# Nanobody recognition of a HIT family hydrolase

The target was a HIT family hydrolase from Betaproteobacteria.

Target sequence: MNAGTPGSADATARDVTSCIFCAQQEGVVWWRDAWLRVIEARDEPDYPGFCRLVWNAHVTEFSELSDGERAHLMRALAAVERALRATLNPDKINIASLGNMVAHQHWHVIPRFADDPHFPAPVWAARRREPCARQHAARVAAAAGVGAAVRDALQRELG

Starting nanobody sequence: EVQLVESGGGLVQAGGSLRLSCAASGFTISDYDSDWYRQAPGKQRVVVASISPSGFALYSNSVKGRFTISRDNAKNTVYLQMNSLKPEDTAVYYCAAMLYRAGDPAIDYWGQGTQVTVSS

This is the structural model for those sequences.
């Protein structure tokens, strides 16, 4: 649940105490270090393997990170992407940092398939189709291994 | 018994330097990510520097260029060299050792903290 008021210009300064990521109200954590963590996007059941990289400290804009912190984040994103590709073989990975609803720095990493509900549109656009139930179930089953694959990739890249 | 013991804190004038030490016992510090956190009164505890088992160091934007983390494996000790100190560096500094393996929230060891006070 987003703590901020829609359209608030100062949401991040006032929302630290109510920020879902500061409160760690994000569900399953696949991996963490001192700087960031990777969480399952349980709120996106249409997209098996969808996850988010969340920066641990409450910062809003990408340029507030040091160049070393940004490099760490980018290495983590690449490792997560490779793990998702190896596990799910998607047609594409989408990587995005938006933050209009939750300003705390985070990045979406989303396996996309040509037959997914929104392809080629972003996952937050109007739904274009109902996915095949059998194909979806197969992807859900394959995604059971994504957390472990992500942990292994991040340990290799950042350890 | 596992322990992390910080030392080297104190009162220092702005522009000065301090070197914090974190001595580990009961485990091998170089097998872990070693971190320095700080907590100012009324603020969240935040990481300022880390060093990985492979020796890769990382710094927050607030301290980059002023602080240096290092490790002496023979002494089982991690250091934080703090230069060009500012009043906003005033905090309790904590050493932590974390093992991010196998998807378990890993073994986290924490020291009790050492106070750093930077006067203007």
């Amino acid at each position: 649940m987003n703590a901020g008021t829609p359209g608030s210009a100062d949401a991040t300064a006032r929302d630290v105490t109510s920020c879902i990521f500061c409160a760690q109200q994000e569900g399953v954590v696949w991996w963490r270090d001192a700087w960031l963590r990777v969480i399952e996007a349980r709120d996106e059941p249409d997209y098996p393997g969808f996850c988010r990289l969340v920066w641990n400290a409450h910062v809003t804009e990408f340029s507030e990170l040091s160049d070393g912190e940004r490099a760490h984040l980018m290495r983590a994103l690449a490792a997560v992407e490779r793990a998702l590709r190896a596990t799910l073989n998607p047609d594409k990975i989408n990587i995005a940092s938006l933050g209009n609803m939750v300003a705390h720095q985070h990045w979406h990493v989303i396996p996309r398939f040509a037959d997914d509900p929104h392809f080629p549109a972003p996952v937050w656009a109007a739904r274009r189709r109902e996915p095949c139930a059998r194909q979806h179930a197969a992807r859900v089953a394959a995604a059971a291994g994504v957390g472990a694959a992500v942990r292994d990739a991040l340990q290799r890249e950042l350890g | 018994e596992v322990q992390l013991v910080e030392s080297g804190g104190g009162l220092v004038q702005a522009g000065g330097s301090l070197r914090l030490s974190c001595a580990a016992s009961g485990f091998t510090i170089s097998d872990y990510d070693s971190d320095w956190y700080r907590q100012a009164p009324g603020k969240q505890r935040v990481v300022v520097a880390s060093i990985s088992p492979s020796g890769f160091a990382l710094y927050s934007n607030s301290v980059k260029g002023r602080f240096t983390i290092s490790r002496d494996n023979a002494k089982n000790t991690v250091y934080l060299q703090m230069n060009s100190l500012k009043p906003e560096d005033t905090a309790v500094y904590y050493c932590a050792a974390m093992l991010y393996r196998a998807g378990d929230p890993a073994i986290d060891y924490w020291g009790q903290g050492t106070q750093v006070t930077v006067s203007s």

All structures and binding effects described here were predicted by computation, not measured.

## 1. Pro53Lys/Asp104Gly

In the nanobody, Pro53 of CDR2 rested against target Gly159, while Asp104 of CDR3 had no lasting contact. For predicted binding, the pair was beneficial, and the mutant became the incumbent. Lys53 found no steady partner and Gly104 only grazed target Arg32, although framework Asn61 now reached target Glu64. These contacts did not clearly explain the gain.

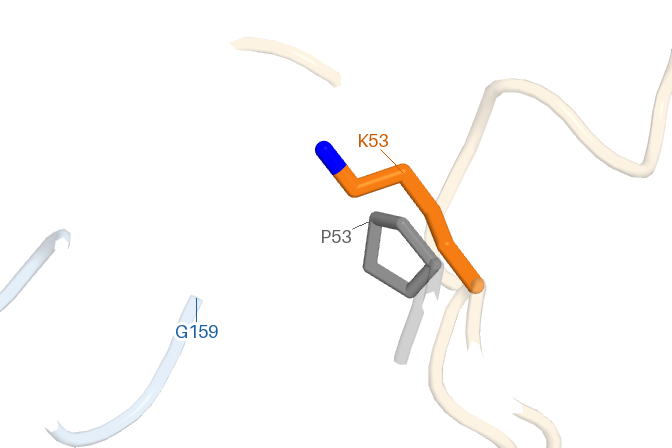
Pro53Lys beside target Gly159, with the old side chain gray, the new one orange and the target blue. Here and below, any dashes link polar atoms that lie close in one sampled model; a bond that most other predictions lack is treated as absent in the text.

## 2. Asp35Ser/Ser50Asp/Ala102Gly

Ser50 in CDR2 packed against target Trp35 and hydrogen-bonded to it. Asp35 in CDR1 brushed target Ala34, and Ala102 in CDR3 brushed target Trp30, Arg32 and Arg151. Predicted affinity diminished sharply versus the incumbent. No reliable complex emerged, possibly because a charge beside Trp35 was costly to bury.

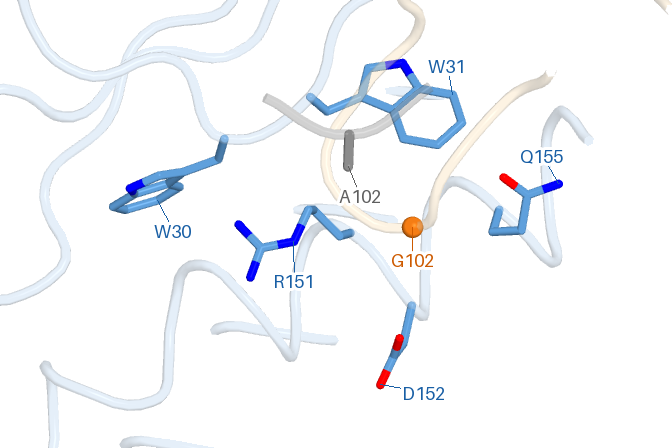
Ala102Gly, overlaid on the incumbent's pose, near target Trp30, Trp31 and Arg151.

## 3. Ser50Leu/Leu58Ile/Ala102Asp

Ser50 and Ala102 changed again, along with CDR2's Leu58, which lay against target Trp35, Gly68, Glu69 and His72. The computed verdict on binding was strongly unfavorable. The mutant could not be placed with confidence. Leucine lacks serine's hydrogen-bonding hydroxyl, but any of the swaps could have been responsible.

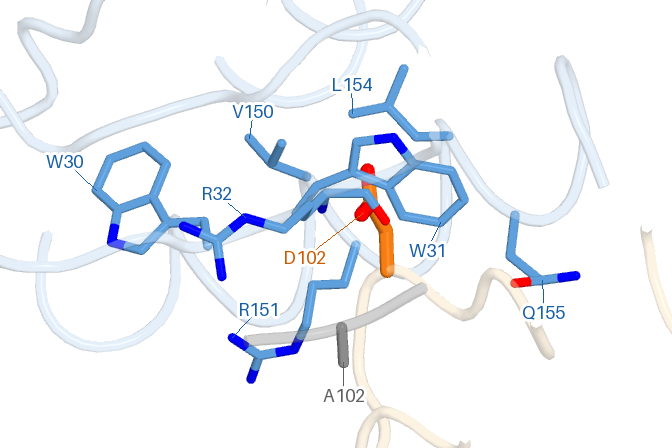
Ala102Asp, overlaid on the incumbent's pose, near target Trp30, Arg32 and Arg151.

## 4. Ser52Phe/Met98Leu/Ala106Leu

Ser52 in CDR2 had no steady partner, while CDR3's Met98 and Ala106 touched target Asp33 and Arg32, respectively. Of the incumbent and the mutant, the better predicted binder was the mutant, which was carried forward. Phe52 met target His72, both leucines lay against Arg32, and binder Asp35 settled onto target Ala34. Added nonpolar contact with the histidine ring and the arginine's hydrocarbon stem plausibly helped, though no swap was isolated.

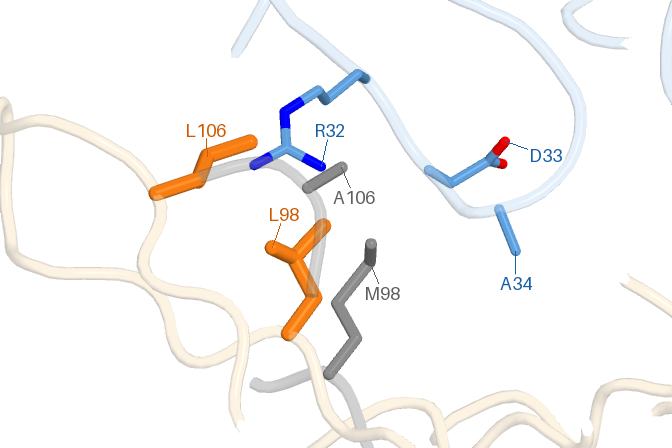
Met98Leu/Ala106Leu with target Arg32, Asp33 and Ala34.

## 5. Lys53Ile/Asp108Glu

Binder Lys53 now touched target Gly159, and Asp108 in CDR3 formed a salt bridge with target Arg32. For modelled binding, the pair was severely detrimental. No dependable pose remained to show whether removing the lysine's charge or lengthening the acid mattered.

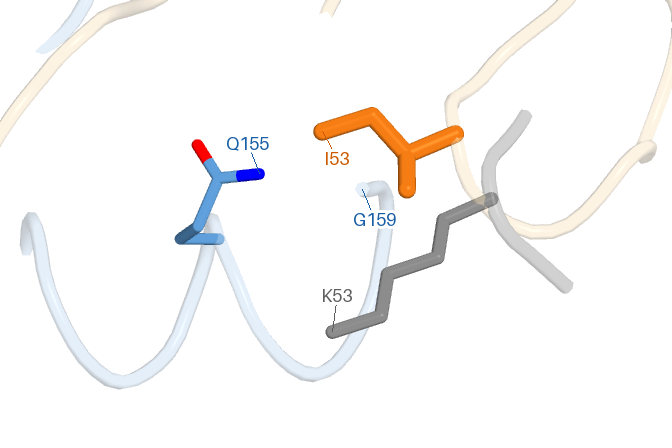
Lys53Ile with target Gln155 and Gly159.

## 6. Ser34Met/Leu99Asn/Asp108Glu

Ser34 in CDR1 and Leu99 in CDR3 made no persistent target contact, whereas Asp108 paired with target Arg32. Expected affinity fell far below the incumbent's. The binding geometry was uncertain, and the cause unresolved.

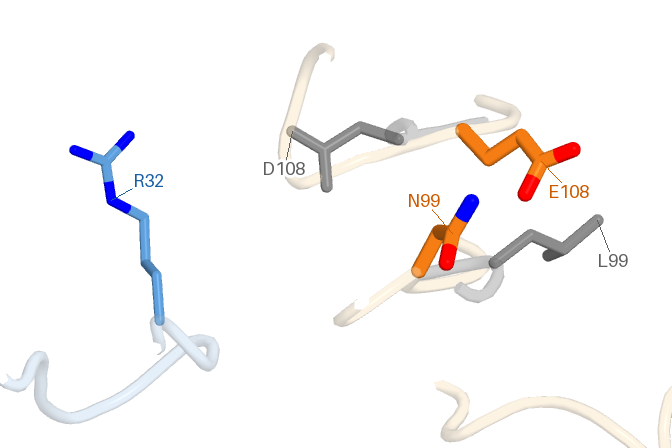
Leu99Asn/Asp108Glu with target Arg32.

## 7. Ser50Phe/Tyr59Arg

In CDR2, Ser50 bonded to target Trp35, and Tyr59 skimmed target Trp35, Ser66 and Glu69. The pair's effect on binding was predicted to be highly unfavorable. No convincing arrangement was found. Exchanging a small hydroxyl for a phenyl ring may have disturbed the fit around Trp35, although the added arginine could also have contributed.

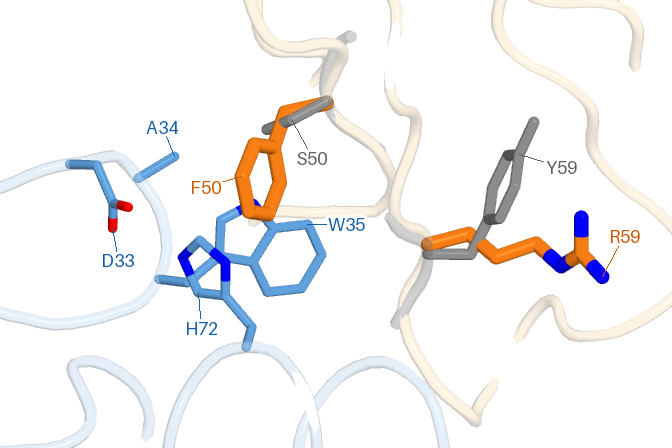
Ser50Phe/Tyr59Arg, overlaid on the incumbent's pose, near target Ala34, Trp35 and His72.

## 8. Ser50Asn/Phe52Leu/Leu98Lys

Binder Ser50, Phe52 and Leu98 touched target Trp35, His72 and Arg32, respectively. Of the two designs, the better predicted binder was the incumbent, by far. The mutant had no trustworthy pose. Besides altering the tryptophan's partner, it removed an aromatic ring and put a positive charge near Arg32, all plausible penalties.

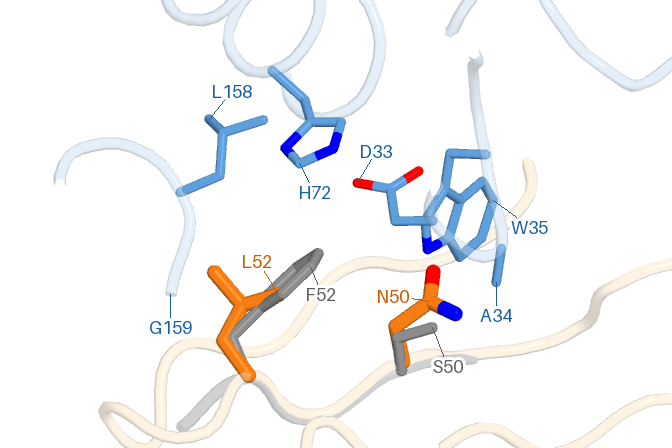
Ser50Asn/Phe52Leu, overlaid on the incumbent's pose, near target Trp35, His72 and Leu158.

## 9. Asp33Thr/Phe56Asp/Asp108Glu

The binder's own Asp33, in CDR1, and Phe56, in CDR2, lacked steady contacts, while Asp108 bridged to target Arg32. For predicted binding, the combination was greatly beneficial, and it became the incumbent. Glu108 kept the salt bridge, Thr33 grazed target Leu158 and Gly159, and CDR3's Tyr100 gained a hydrogen bond to the Arg32 backbone. CDR3 may have seated better on that strand. Since mutants 5 and 6 also carried Asp108Glu, the accompanying swaps apparently made the difference.

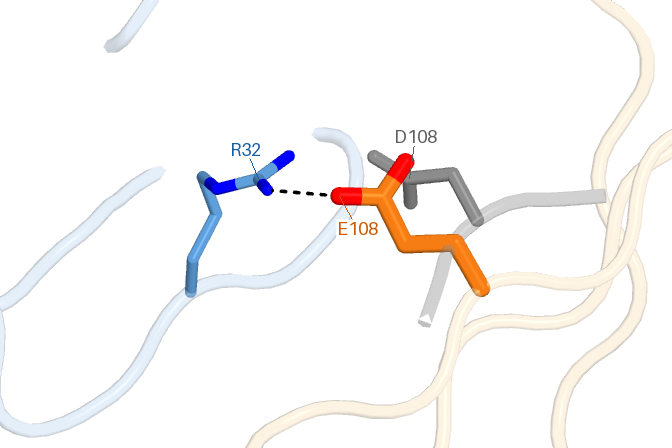
Asp108Glu with target Arg32.

## 10. Asp35Pro/Ser50Thr/Tyr100Leu

Binder Asp35 and Ser50 engaged target Ala34 and Trp35, while Tyr100 lay against target Trp31 and Arg151 and bonded to the Arg32 backbone. Computed affinity dropped steeply versus the incumbent. Pro35 and Thr50 preserved their predecessors' contacts, and Leu100 kept the packing but lost the Arg32 bond. Binder Leu98 also left target Asp33. New backbone hydrogen bonds, from Leu100 to target Gln155 and from Tyr59 to target Ser66, did not compensate. Losing the tyrosine or straining the backbone with proline could have been the cause.

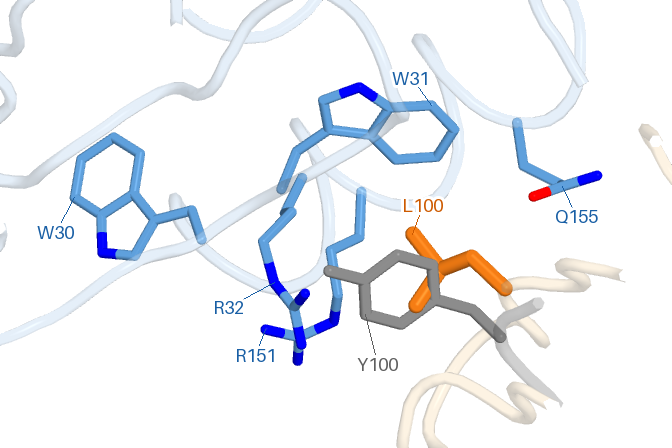
Tyr100Leu with target Trp31, Arg32, Arg151 and Gln155.

## 11. Leu99Asn/Ile107Val

Neither Leu99 nor Ile107, both in CDR3, steadily touched the target. The call on predicted binding was strongly unfavorable. Their replacements made no lasting contact either, yet the nanobody shifted. Its Tyr100 gained target Asp33 but lost Arg151 and the Arg32 backbone bond, and its Glu108 lost the salt bridge. The original pair may have supported the loop's shape from within.

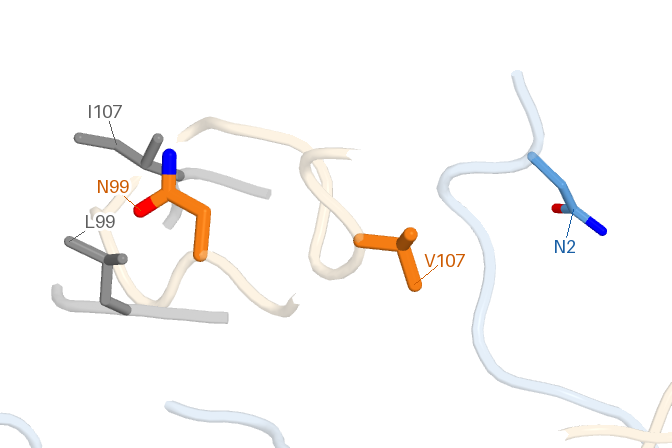
Leu99Asn/Ile107Val with target Asn2.

## 12. Ser50His/Leu98Tyr

Binder Ser50 bonded to target Trp35, and Leu98 now leaned on target Asp33. Between incumbent and mutant, the incumbent was expected to bind far better. The mutant yielded no credible complex, perhaps because the new rings disrupted the fit along this target loop.

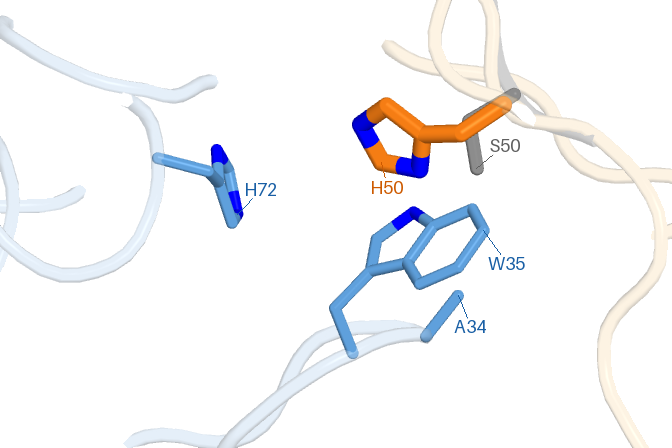
Ser50His, overlaid on the incumbent's pose, near target Ala34, Trp35 and His72.

## 13. Ser50Tyr/Phe52Tyr

Binder Ser50 held target Trp35, and Phe52 lay against target His72. For computed binding, the pair was heavily detrimental. Tyr50 touched target Ala34, Trp35 and His72 and bonded to the backbone of target Leu158, while Tyr52 touched His72 and Leu158 and bonded to the histidine. However, the Trp35 hydrogen bond disappeared, and binder Asp35 and Leu106 lost their packing against Ala34 and Arg32. The larger side chains apparently made their contacts at the expense of the wider fit.

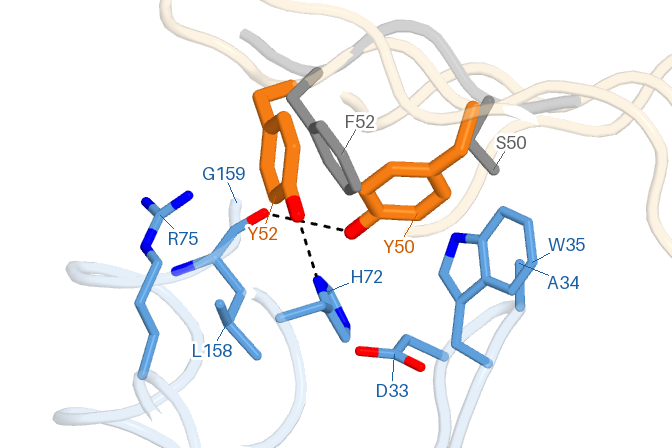
Ser50Tyr/Phe52Tyr with target Ala34, Trp35, His72 and Leu158.

## 14. Leu99Asn/Pro105Thr

Leu99 and Pro105 in CDR3 had no regular target partners. Predicted affinity improved over the incumbent, and this mutant replaced it. Asn99 hydrogen-bonded to target Gln155, Thr105 made no steady contact, and binder Leu98 left target Asp33. Asn99 had formed no such bond in mutant 11, so removing the proline, or retaining Ile107, may have let the loop position the amide.

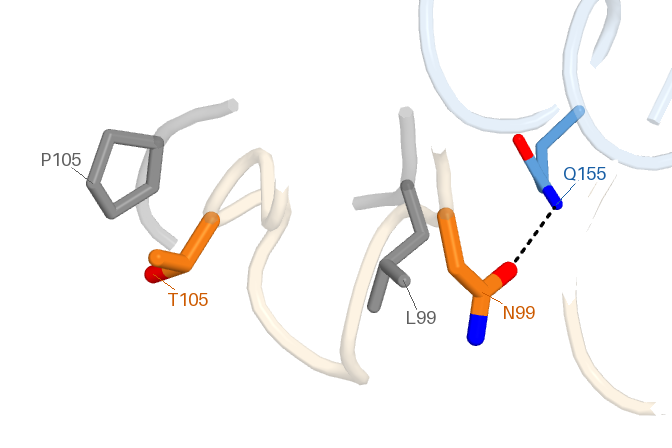
Leu99Asn/Pro105Thr with target Gln155.

## 15. Leu58Trp/Leu106Gln

Binder Leu58 nestled among target Trp35, Gly68, Glu69 and His72, and Leu106 flanked target Arg32. The modelled effect on binding was judged very unfavorable. No pose could be assigned reliably. Tryptophan may have crowded the first site, while polar glutamine may have packed less well at the second.

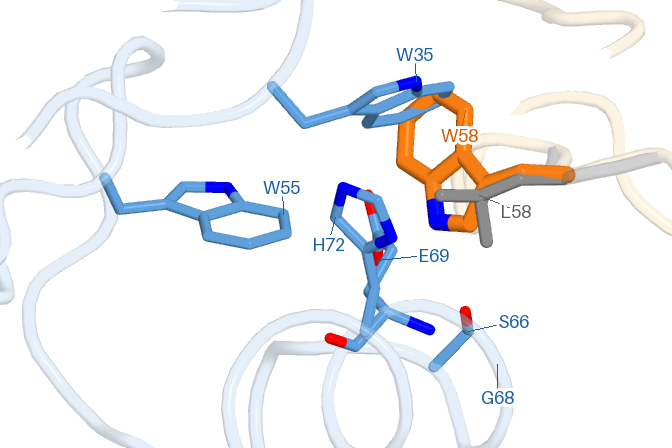
Leu58Trp, overlaid on the incumbent's pose, near target Trp35, Gly68, Glu69 and His72.

## 16. Lys53Gln/Leu58His/Tyr100Ile

Binder Lys53 touched target Gly159, and Leu58 sat between target Trp35 and the helix bearing His72. Tyr100 contacted target Trp31, Arg151, Gln155 and the Arg32 backbone. Of the two designs, the much stronger predicted binder was the incumbent. The mutant's placement was indeterminate, conceivably because two broadly engaged side chains changed shape and polarity together.

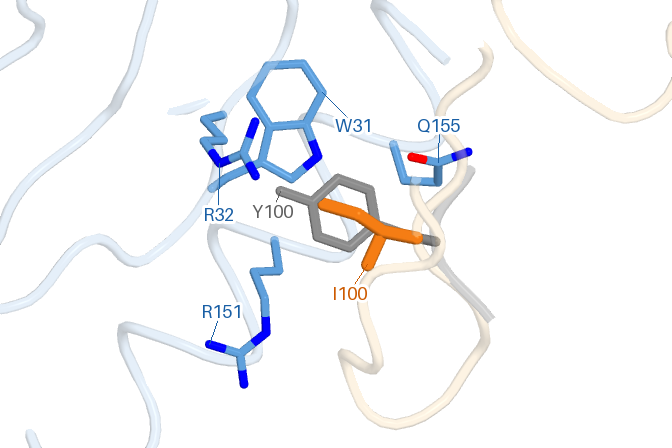
Tyr100Ile, overlaid on the incumbent's pose, near target Trp31, Arg32, Arg151 and Gln155.

## 17. Thr33His/Lys53Tyr/Leu58Val

Binder Thr33 grazed target Gly159, Lys53 rested on it, and Leu58 touched target Trp35, Gly68, Glu69 and His72. For predicted binding, the combination was strongly detrimental. His33 reached target Asp33, Tyr53 kept Gly159, and binder Asp56 and Lys64 gained salt bridges to target Arg75 and Asp67, respectively. The shorter Val58 lost Gly68, suggesting looser packing, but the contacts did not readily explain so large a decline.

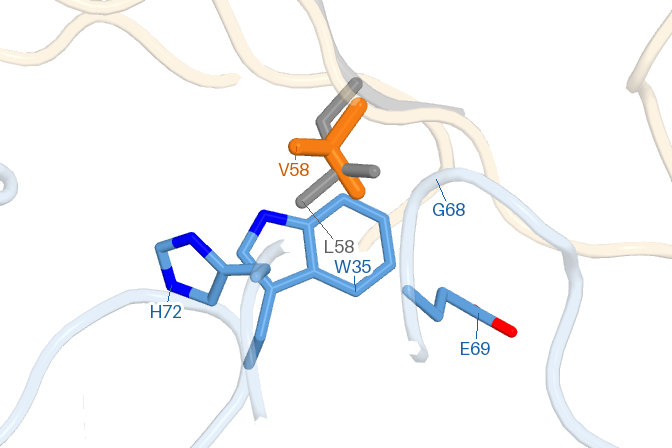
Leu58Val with target Trp35, Gly68, Glu69 and His72.

## What the predictions favored

The best design was mutant 14, which also inherited the swaps of mutants 1, 4 and 9. It had a confidently modelled interface and was predicted to bind far better than the starting nanobody.

Final sequence: EVQLVESGGGLVQAGGSLRLSCAASGFTISDYTSDWYRQAPGKQRVVVASIFKSGDALYSNSVKGRFTISRDNAKNTVYLQMNSLKPEDTAVYYCAALNYRAGGTLIEYWGQGTQVTVSS

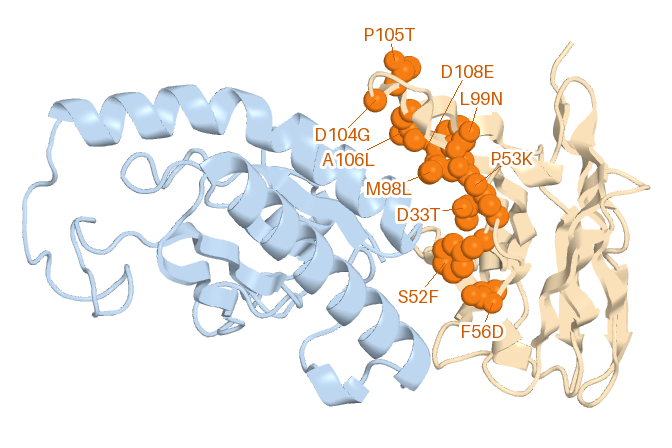
The final complex, with the target pale blue, the binder pale orange and side chains differing from the start as orange spheres.

Around target Trp35, the predictions favored a small hydrogen-bonding serine at binder position 50 and a leucine at 58, supported by framework Val47 and Ser60. Nearby, aromatic Phe52 met target His72, and Lys53 touched target Gly159. Around target Arg32, they favored Tyr100 bonding to the backbone, a nonpolar Leu106 alongside, and an acid at 108 to pair with the charge. Binder Asn99 could add a bond to target Gln155, depending on the rest of CDR3.

The predictions argued against replacing binder Ser50, Leu58 or Tyr100: every such mutant fared far worse, although each carried other swaps too. They favored preserving the fit at both Trp35 and Arg32 over collecting new contacts that disturbed either.